Client: Which surface of the target does this antibody cover?

Consultant: The target is a bacterial ABM domain-containing protein. The antibody Fv covers a helical stretch rich in charged residues, the strand that follows it, and a small patch from near the N-terminus.

Client: Here is the target sequence: MAYTYVWEYLVAPDKVGLFQRGYGPSGEWAELFRRAPGYLRTELHRDLSNPLRFLTVDYWQSRGDWEAFRARFSSEFEELDARGEKLTTRETEIGRFELAE

And here is the starting antibody: VH: DVQLQESGPSLVKPSQTLSLTCSVTGDKISWRGWSWIRKFPGNRLEYMGYVSSSGSTSYNPSLKSRISITRDTSKNQYYLDLNSVTTEDTATYYCANRRLEYWGQGTLVTVSA VL: DIVLTQSPATLSVTPGNSVSLSCRASQSVDFLLHWYQQKSHESPRLLIKAVSSLMSGIPSRFSGSGSGTDFTLSINSVETEDFGMYFCQQSEDDPRTFGGGTKLEIK

Computed backbone of the complex, before any changes:
């Protein structure tokens, strides 16, 4: 069952370029995810009303594939997460979703 | 909602090991990093260290090899061991998530002969 | 270690008046400076993240400002429930460190 999760980020004003490069579909996060079976894609969306607010949407073939990724690449995940914390003023998980038909 | 609760002895003798448990509900400890903090008499706070979602640890250098933070993901608990304690380790000990957004209620540990 | 120096150590205020609490860092912490409140017999409570981002459920009379090495927590029109300890905390460098605190008390 397809699995998707959405995160919200408020980004520090002088870090927007770094954030977009790292969190976009060609960035470090997507590059890490592509090493795992079942990763589909990442989207990065900027709020039209607040240029410092972004959403990421990550798509996986299944929740099981995502859980296997987290188990296998936990150190790499944490390294990227720690670097990302220095770019953002707030990170919030909006939710986790499965494909509805 | 995430809740954290410290448990363990309130009195420890010098040279012994102080051992505390943090029980977490409302989240899986394997998905987050988790910290220990202590507050000394006189209101000084010290960040002690954390265990990451991968199980790796980062410790305050002031505690060097005396500190160990471990976890049991099947019980959803993580632990503090502080070796060779002295009266200077008397403090209220808190568990919290790595980003220090959610805290336990704290447990006072007194080190005395 | 990055030392955070809070001043004043104690601040006496009559409810309804406004106050500012200072936190100064020994080296730049960029915007990675956070504020906590701790009332008697309670755990620390995160008020403001990253200088000025007010946490959910925190009254709008609290605000934060500053950057680099100089930071301020402001409370507009102090209420009786605001009395207690206030700590700043930095996450720029390890080990994470806290300020020595400011006690806000009734005048």

Consultant: Every structure and binding outcome here is a computational estimate, and none has been measured. Numbering is sequential along each chain. Antibody residues carry VH or VL, and all others belong to the target. Each design is built on and compared with the best so far, the baseline.

Client: What does VH S52A do? In CDR-H2, VH Ser52 rests against Glu78 and hydrogen-bonds to it.

Consultant: Predicted binding is essentially unchanged, so the baseline stays. Alanine keeps the packing without the hydrogen bond, suggesting that the hydroxyl adds little.

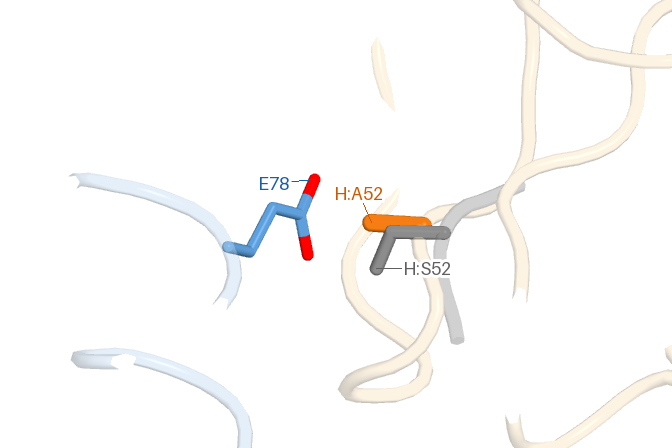
VH S52A beside target Glu78, with the old side chain gray, the new one orange and target residues blue. Each close-up shows one of several predicted models, with close polar atoms joined by dashes; the description keeps to bonds found in a majority of the models.

Client: And VL A50I? That CDR-L2 alanine lies against Thr89.

Consultant: It ranks far worse, and no reliable complex is predicted. There is probably too little room against the strand for a branched side chain.

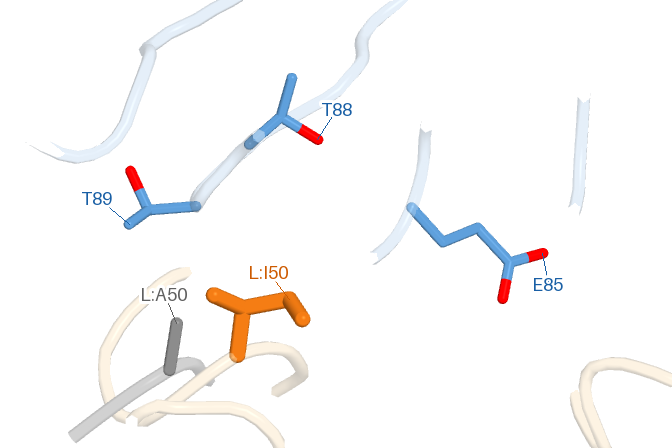
VL A50I with target Glu85, Thr88 and Thr89.

Client: What about VL L54Q/S91D? VL Leu54 makes a backbone hydrogen bond to Arg90, and VL Ser91 grazes Lys86.

Consultant: Predicted binding is reduced. The glutamine loses that hydrogen bond, and the aspartate forms no salt bridge with Lys86. The lost bond may matter, but either substitution could be responsible.

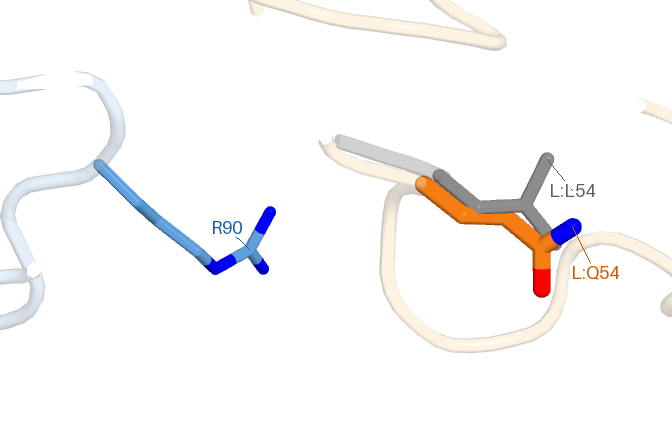
VL L54Q beside target Arg90.

Client: Suppose we combine VH S52A/E101R. The serine contacts Glu78, while VH Glu101 in CDR-H3 has no consistent target contact.

Consultant: This design ranks better, and both substitutions enter the baseline. VH Ala52 only brushes Glu78, and VH Arg101 has no stable partner on the target. Elsewhere, VH Arg98 gains packing against Ala82, and VH Arg32 is no longer near the like-charged Arg96. Since VH S52A alone is neutral, the new arginine may help indirectly, by itself or with the alanine.

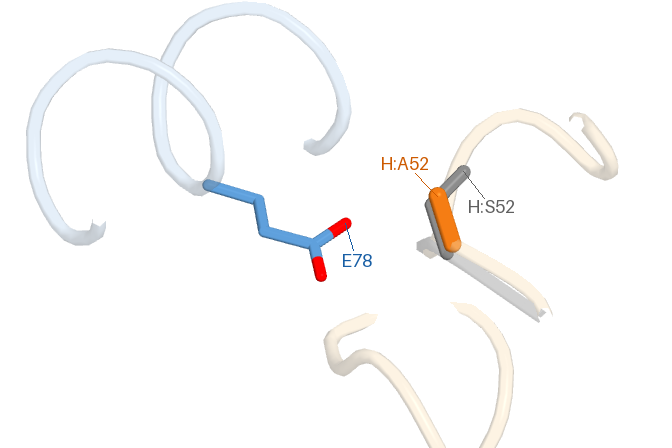
VH S52A near target Glu78, with the old binder overlaid on the new pose.

Client: How does VH G33L fare? This CDR-H1 glycine hydrogen-bonds to Glu78 through its backbone.

Consultant: It is predicted to be deleterious. Leucine loses that bond. Although VH Trp31 gains contact with Glu67, the VH Arg98 salt bridge to Glu78 and the VH Ser53 bond to Ser74 disappear. The added bulk probably shifts the neighbouring loops.

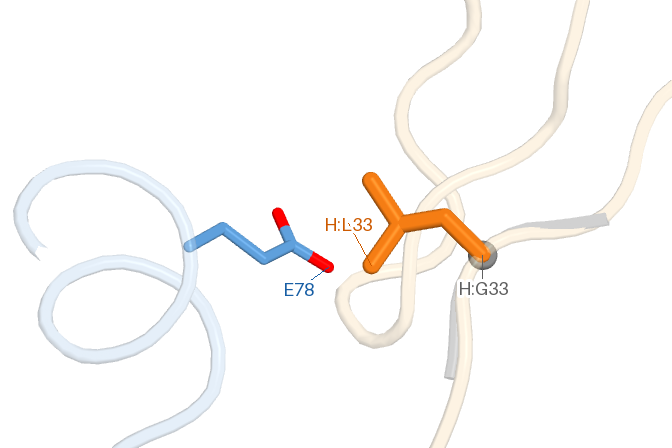
VH G33L near target Glu78, with the old binder overlaid on the new pose.

Client: What of VH S54Q/VL F31E? VH Ser54 skims Ser75, while VL Phe31 in CDR-L1 nestles among Ala12, Lys15, Lys86, Leu87 and Thr89.

Consultant: Predicted binding is greatly reduced, with no dependable binding arrangement. Replacing a well-packed ring with a carboxylate is a plausible cause, though the glutamine may contribute.

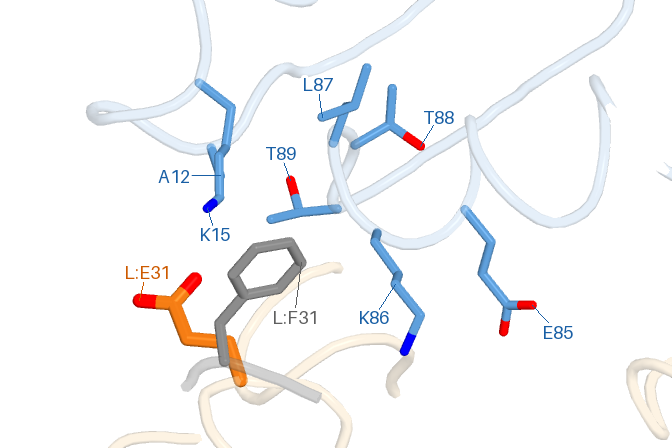
VL F31E among target Ala12, Lys15 and Glu85 through Thr89.

Client: And VH R98L? This CDR-H3 arginine forms salt bridges with Glu78, Asp81 and Glu85, and leans on Ala82.

Consultant: It ranks far worse. Leucine retains only a faint contact with Glu78. This acidic face of the helix appears to need a positive charge that a hydrocarbon cannot supply.

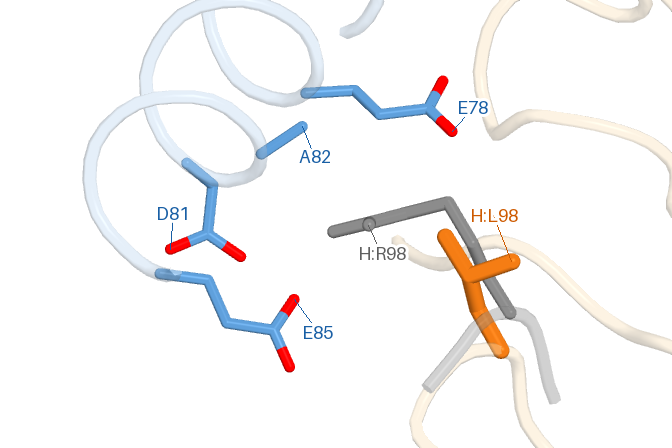
VH R98L facing target Glu78, Asp81, Ala82 and Glu85.

Client: What happens with VH S54Y/VL S53H? VH Ser54 lightly touches Ser75, and VL Ser53 hydrogen-bonds to Arg90 and the Thr89 backbone.

Consultant: The pair is predicted to be strongly deleterious, and the antibody cannot be placed with confidence. Either ring might crowd a site that accommodates serine.

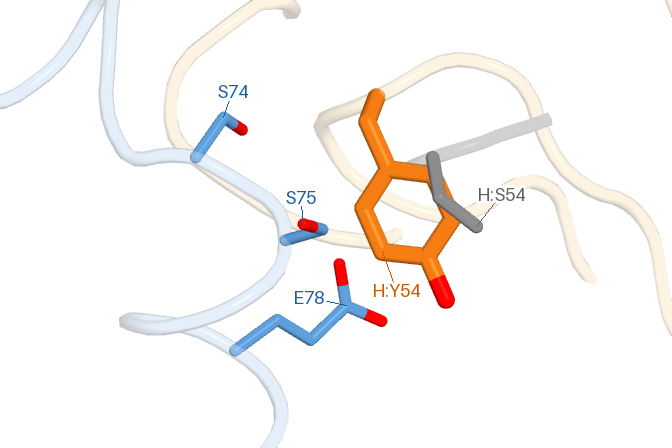
VH S54Y with target Ser74, Ser75 and Glu78.

Client: How about VH S53A? This CDR-H2 serine packs against Ser74 and Glu78 and hydrogen-bonds to both.

Consultant: Predicted binding is improved, and the alanine joins the baseline. It keeps the packing and the backbone bond to Glu78, giving up the hydroxyl's bonds. Perhaps those do not repay the cost of stripping water from the hydroxyl.

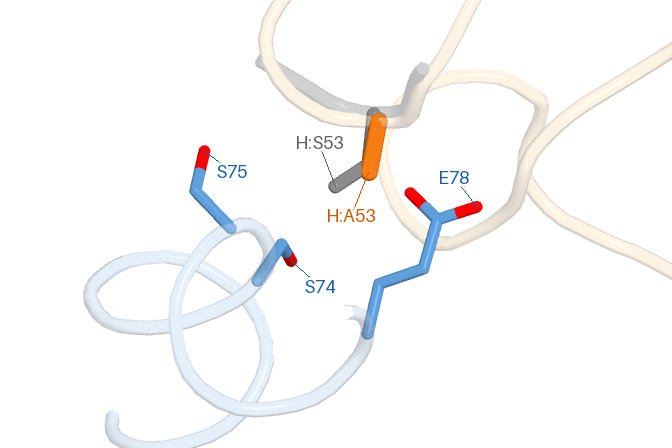
VH S53A with target Ser74, Ser75 and Glu78.

Client: What about VH R98I/VL L32G? The arginine pairs with Glu78, Asp81 and Glu85, and VL Leu32 sits against Lys86.

Consultant: This ranks far worse, yielding no trustworthy complex. That fits the result for leucine at VH 98, although lost packing against Lys86 could add to the damage.

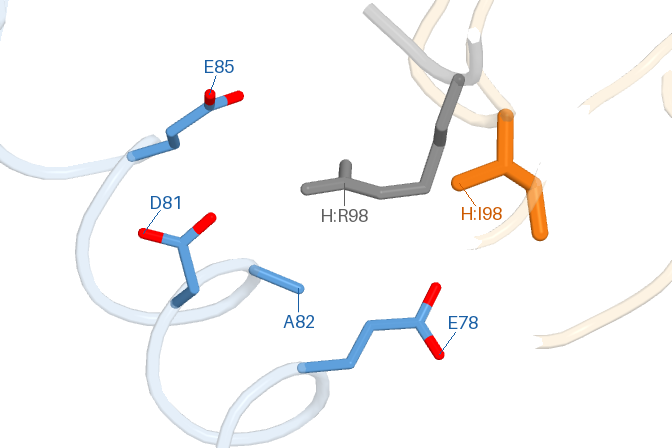
VH R98I facing target Glu78, Asp81, Ala82 and Glu85.

Client: And VH R99G/VL L54W? VH Arg99 bridges to Asp81 and Glu91 and lies along Glu85, while VL Leu54 has its backbone bond to Arg90.

Consultant: Predicted binding is sharply reduced. Glycine makes no lasting contact, and tryptophan only grazes Arg90. Losing the charge pairs probably hurts, but that cannot be separated from the VL substitution.

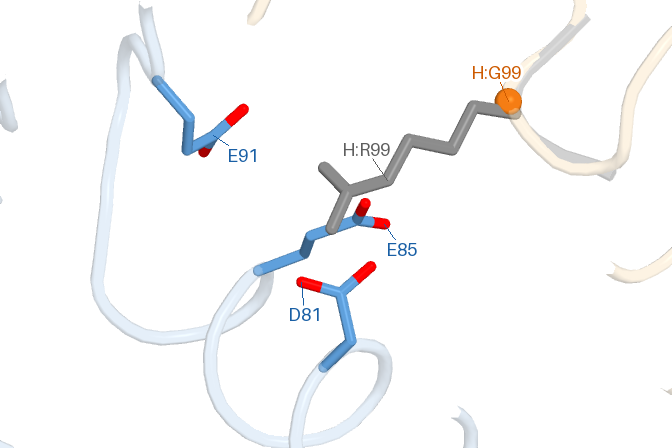
VH R99G with target Asp81, Glu85 and Glu91.

Client: Does VH A52G matter? The alanine only brushes Glu78.

Consultant: It ranks worse. Glycine still brushes Glu78, and packing appears between VH Trp31 and Glu67, and between VH Ser54 and both Ser74 and Ser75. However, VH Arg98 loses its Glu78 bridge and Ala82 packing. A small side chain, serine or alanine, may steady the loop better than glycine does.

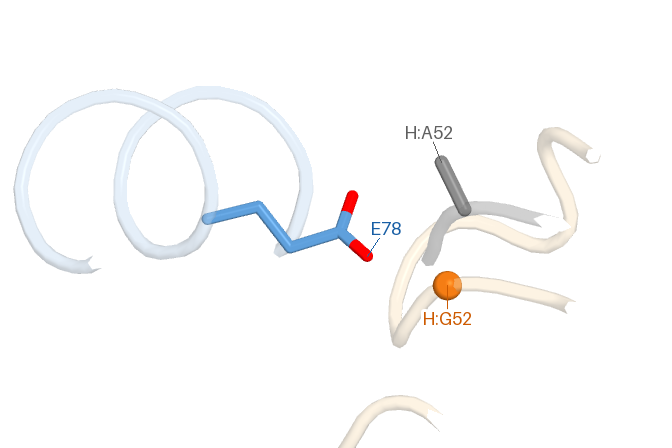
VH A52G beside target Glu78.

Client: What does VH R99K/VL V29I do? The arginine contacts Asp81, Glu85 and Glu91, while VL Val29 in CDR-L1 has no regular target contact.

Consultant: The pair is predicted to be beneficial, and both are carried into the baseline. Lysine keeps the Asp81 bridge and Glu85 packing, and bridges to Glu85 instead of Glu91. Isoleucine makes no steady contact. Lysine may suit the acidic helix better, or isoleucine may support its own loop, so neither gets sole credit.

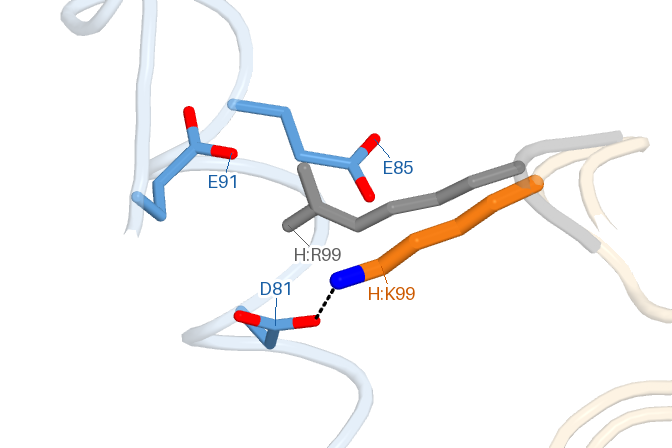
VH R99K with target Asp81, Glu85 and Glu91.

Client: How does VH A53L/VL F31Y fare? The alanine meets Ser74 and Glu78, and the phenylalanine contacts Ala12, Lys15 and Lys86 through Thr89.

Consultant: It ranks far worse, and no convincing placement emerges. Both substitutions enlarge closely packed side chains, so either could cause crowding.

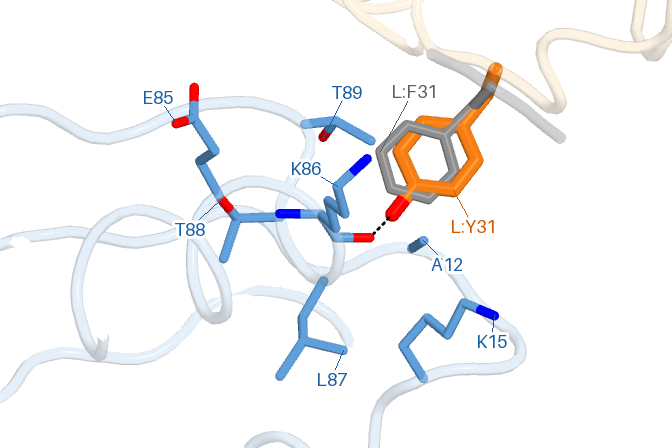
VL F31Y among target Ala12, Lys15 and Glu85 through Thr89.

Client: And VH W31S/A53G? VH Trp31 in CDR-H1 lies against Arg70 and bonds to it through the backbone, while VH Ala53 meets Ser74 and Glu78.

Consultant: Predicted binding is greatly reduced. Serine keeps the backbone bond without the packing, and glycine hardly reaches Ser74 or Glu78. VH Ser54 gains packing against Ser75, but VH Arg98 loses its Glu78 bridge. Shrinking both side chains likely loosens the fit.

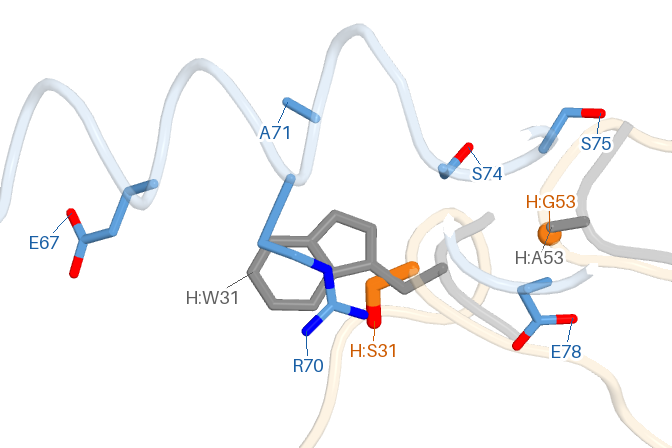
VH W31S/A53G with target Glu67, Arg70, Ala71, Ser74, Ser75 and Glu78.

Client: What about VH R32N? That CDR-H1 arginine sits near the similarly charged Arg70.

Consultant: It is predicted to be neutral and is not kept. Asparagine lightly touches Arg70 and Glu78, and VL Asp30 is no longer close to Asp14. The contacts do not explain why relieving these like-charge pairings brings no gain.

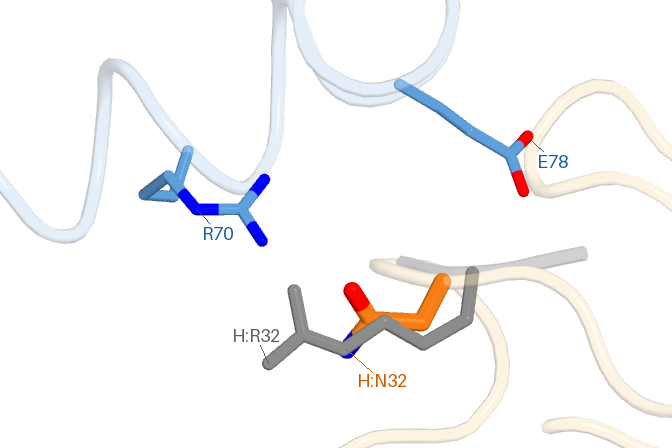
VH R32N near target Arg70 and Glu78.

Client: What happens with VL S91F/E92R in CDR-L3? The serine grazes Lys86, and the glutamate makes a backbone hydrogen bond to it.

Consultant: Predicted binding is about unchanged, so the baseline stands. Phenylalanine skims Glu85 and Lys86, arginine preserves the backbone bond, and VH Lys99 loses its Glu85 contacts. A bond through the backbone may be why the charge reversal is tolerated.

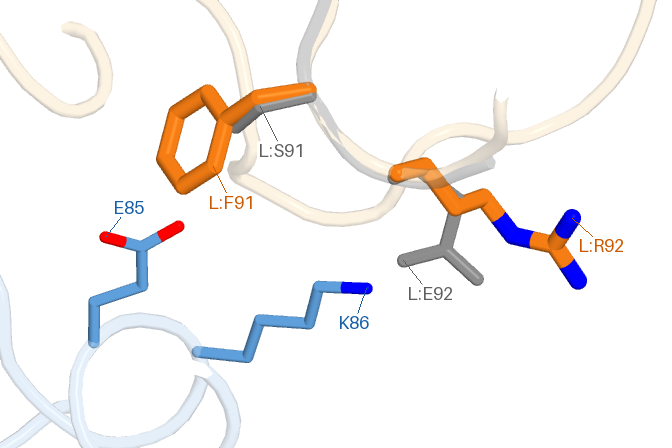
VL S91F/E92R beside target Glu85 and Lys86.

Client: And VH W31Y/VL F31Y? The tryptophan contacts Arg70, and the phenylalanine lies among Ala12, Lys15 and Lys86 through Thr89.

Consultant: This is predicted to be strongly deleterious. VH Tyr31 keeps the packing and backbone bond with Arg70, whereas VL Tyr31 has only glancing contact with Ala12 and Asp14. That suggests the added hydroxyl fits poorly at the VL site, though neither substitution appears alone.

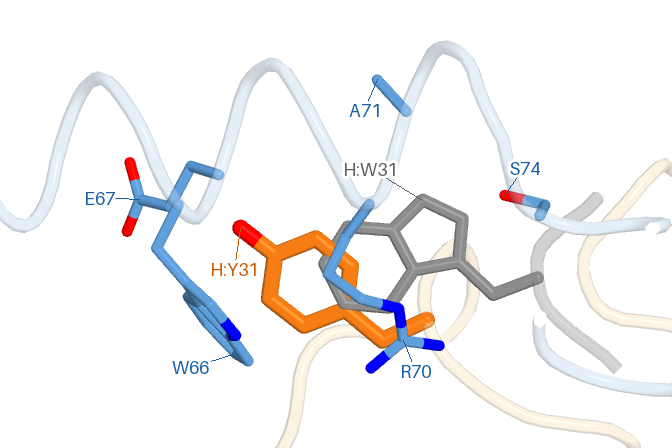
VH W31Y with target Trp66, Glu67, Arg70, Ala71 and Ser74.

Client: Which design comes out best overall?

Consultant: The one carrying VH S52A/S53A/R99K/E101R and VL V29I. It ranks far better than the start, and its interface is confidently predicted.

Its sequence is: VH: DVQLQESGPSLVKPSQTLSLTCSVTGDKISWRGWSWIRKFPGNRLEYMGYVAASGSTSYNPSLKSRISITRDTSKNQYYLDLNSVTTEDTATYYCANRKLRYWGQGTLVTVSA VL: DIVLTQSPATLSVTPGNSVSLSCRASQSIDFLLHWYQQKSHESPRLLIKAVSSLMSGIPSRFSGSGSGTDFTLSINSVETEDFGMYFCQQSEDDPRTFGGGTKLEIK

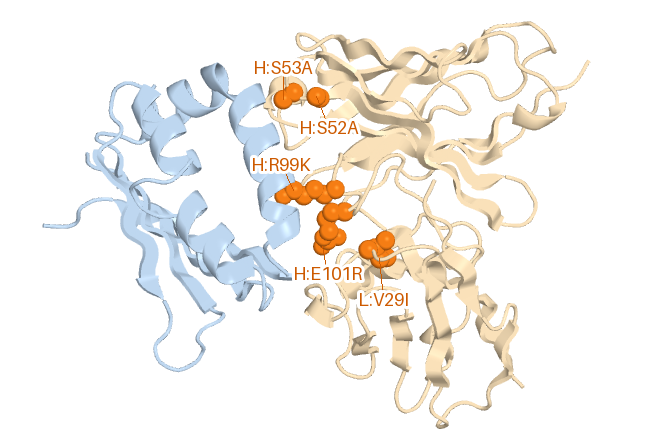
The whole final complex, with the target pale blue, the binder pale orange and side chains that differ from the start as orange spheres.

Client: So what does this target want from a binder?

Consultant: The predictions favor positive side chains in CDR-H3 facing Glu78, Asp81 and Glu85, with arginine at VH 98 and lysine or arginine at VH 99. On either side, they favor aromatic packing: VH Trp31 against Arg70, and VL Phe31 between Ala12, Lys15 and Lys86 through Thr89. The best design also keeps salt bridges from VL Asp30 to Lys15 and VL Lys49 to Glu91, plus hydrogen bonds from VL Ser53 and VL Leu54 to the strand.

Where the loops come close to the target, small side chains rank best: alanine at VH 53 and VL 50, alanine or serine at VH 52, and glycine at VH 33. VH 32, VL 91 and VL 92 appear more tolerant.

The predictions argue against a hydrophobic replacement at VH 98, bulk at VL 50 or VH 33, and glycine at VH 52. They also disfavor replacing VL Phe31 or VL Leu54 and enlarging VH Ser54, although that evidence comes only from paired substitutions.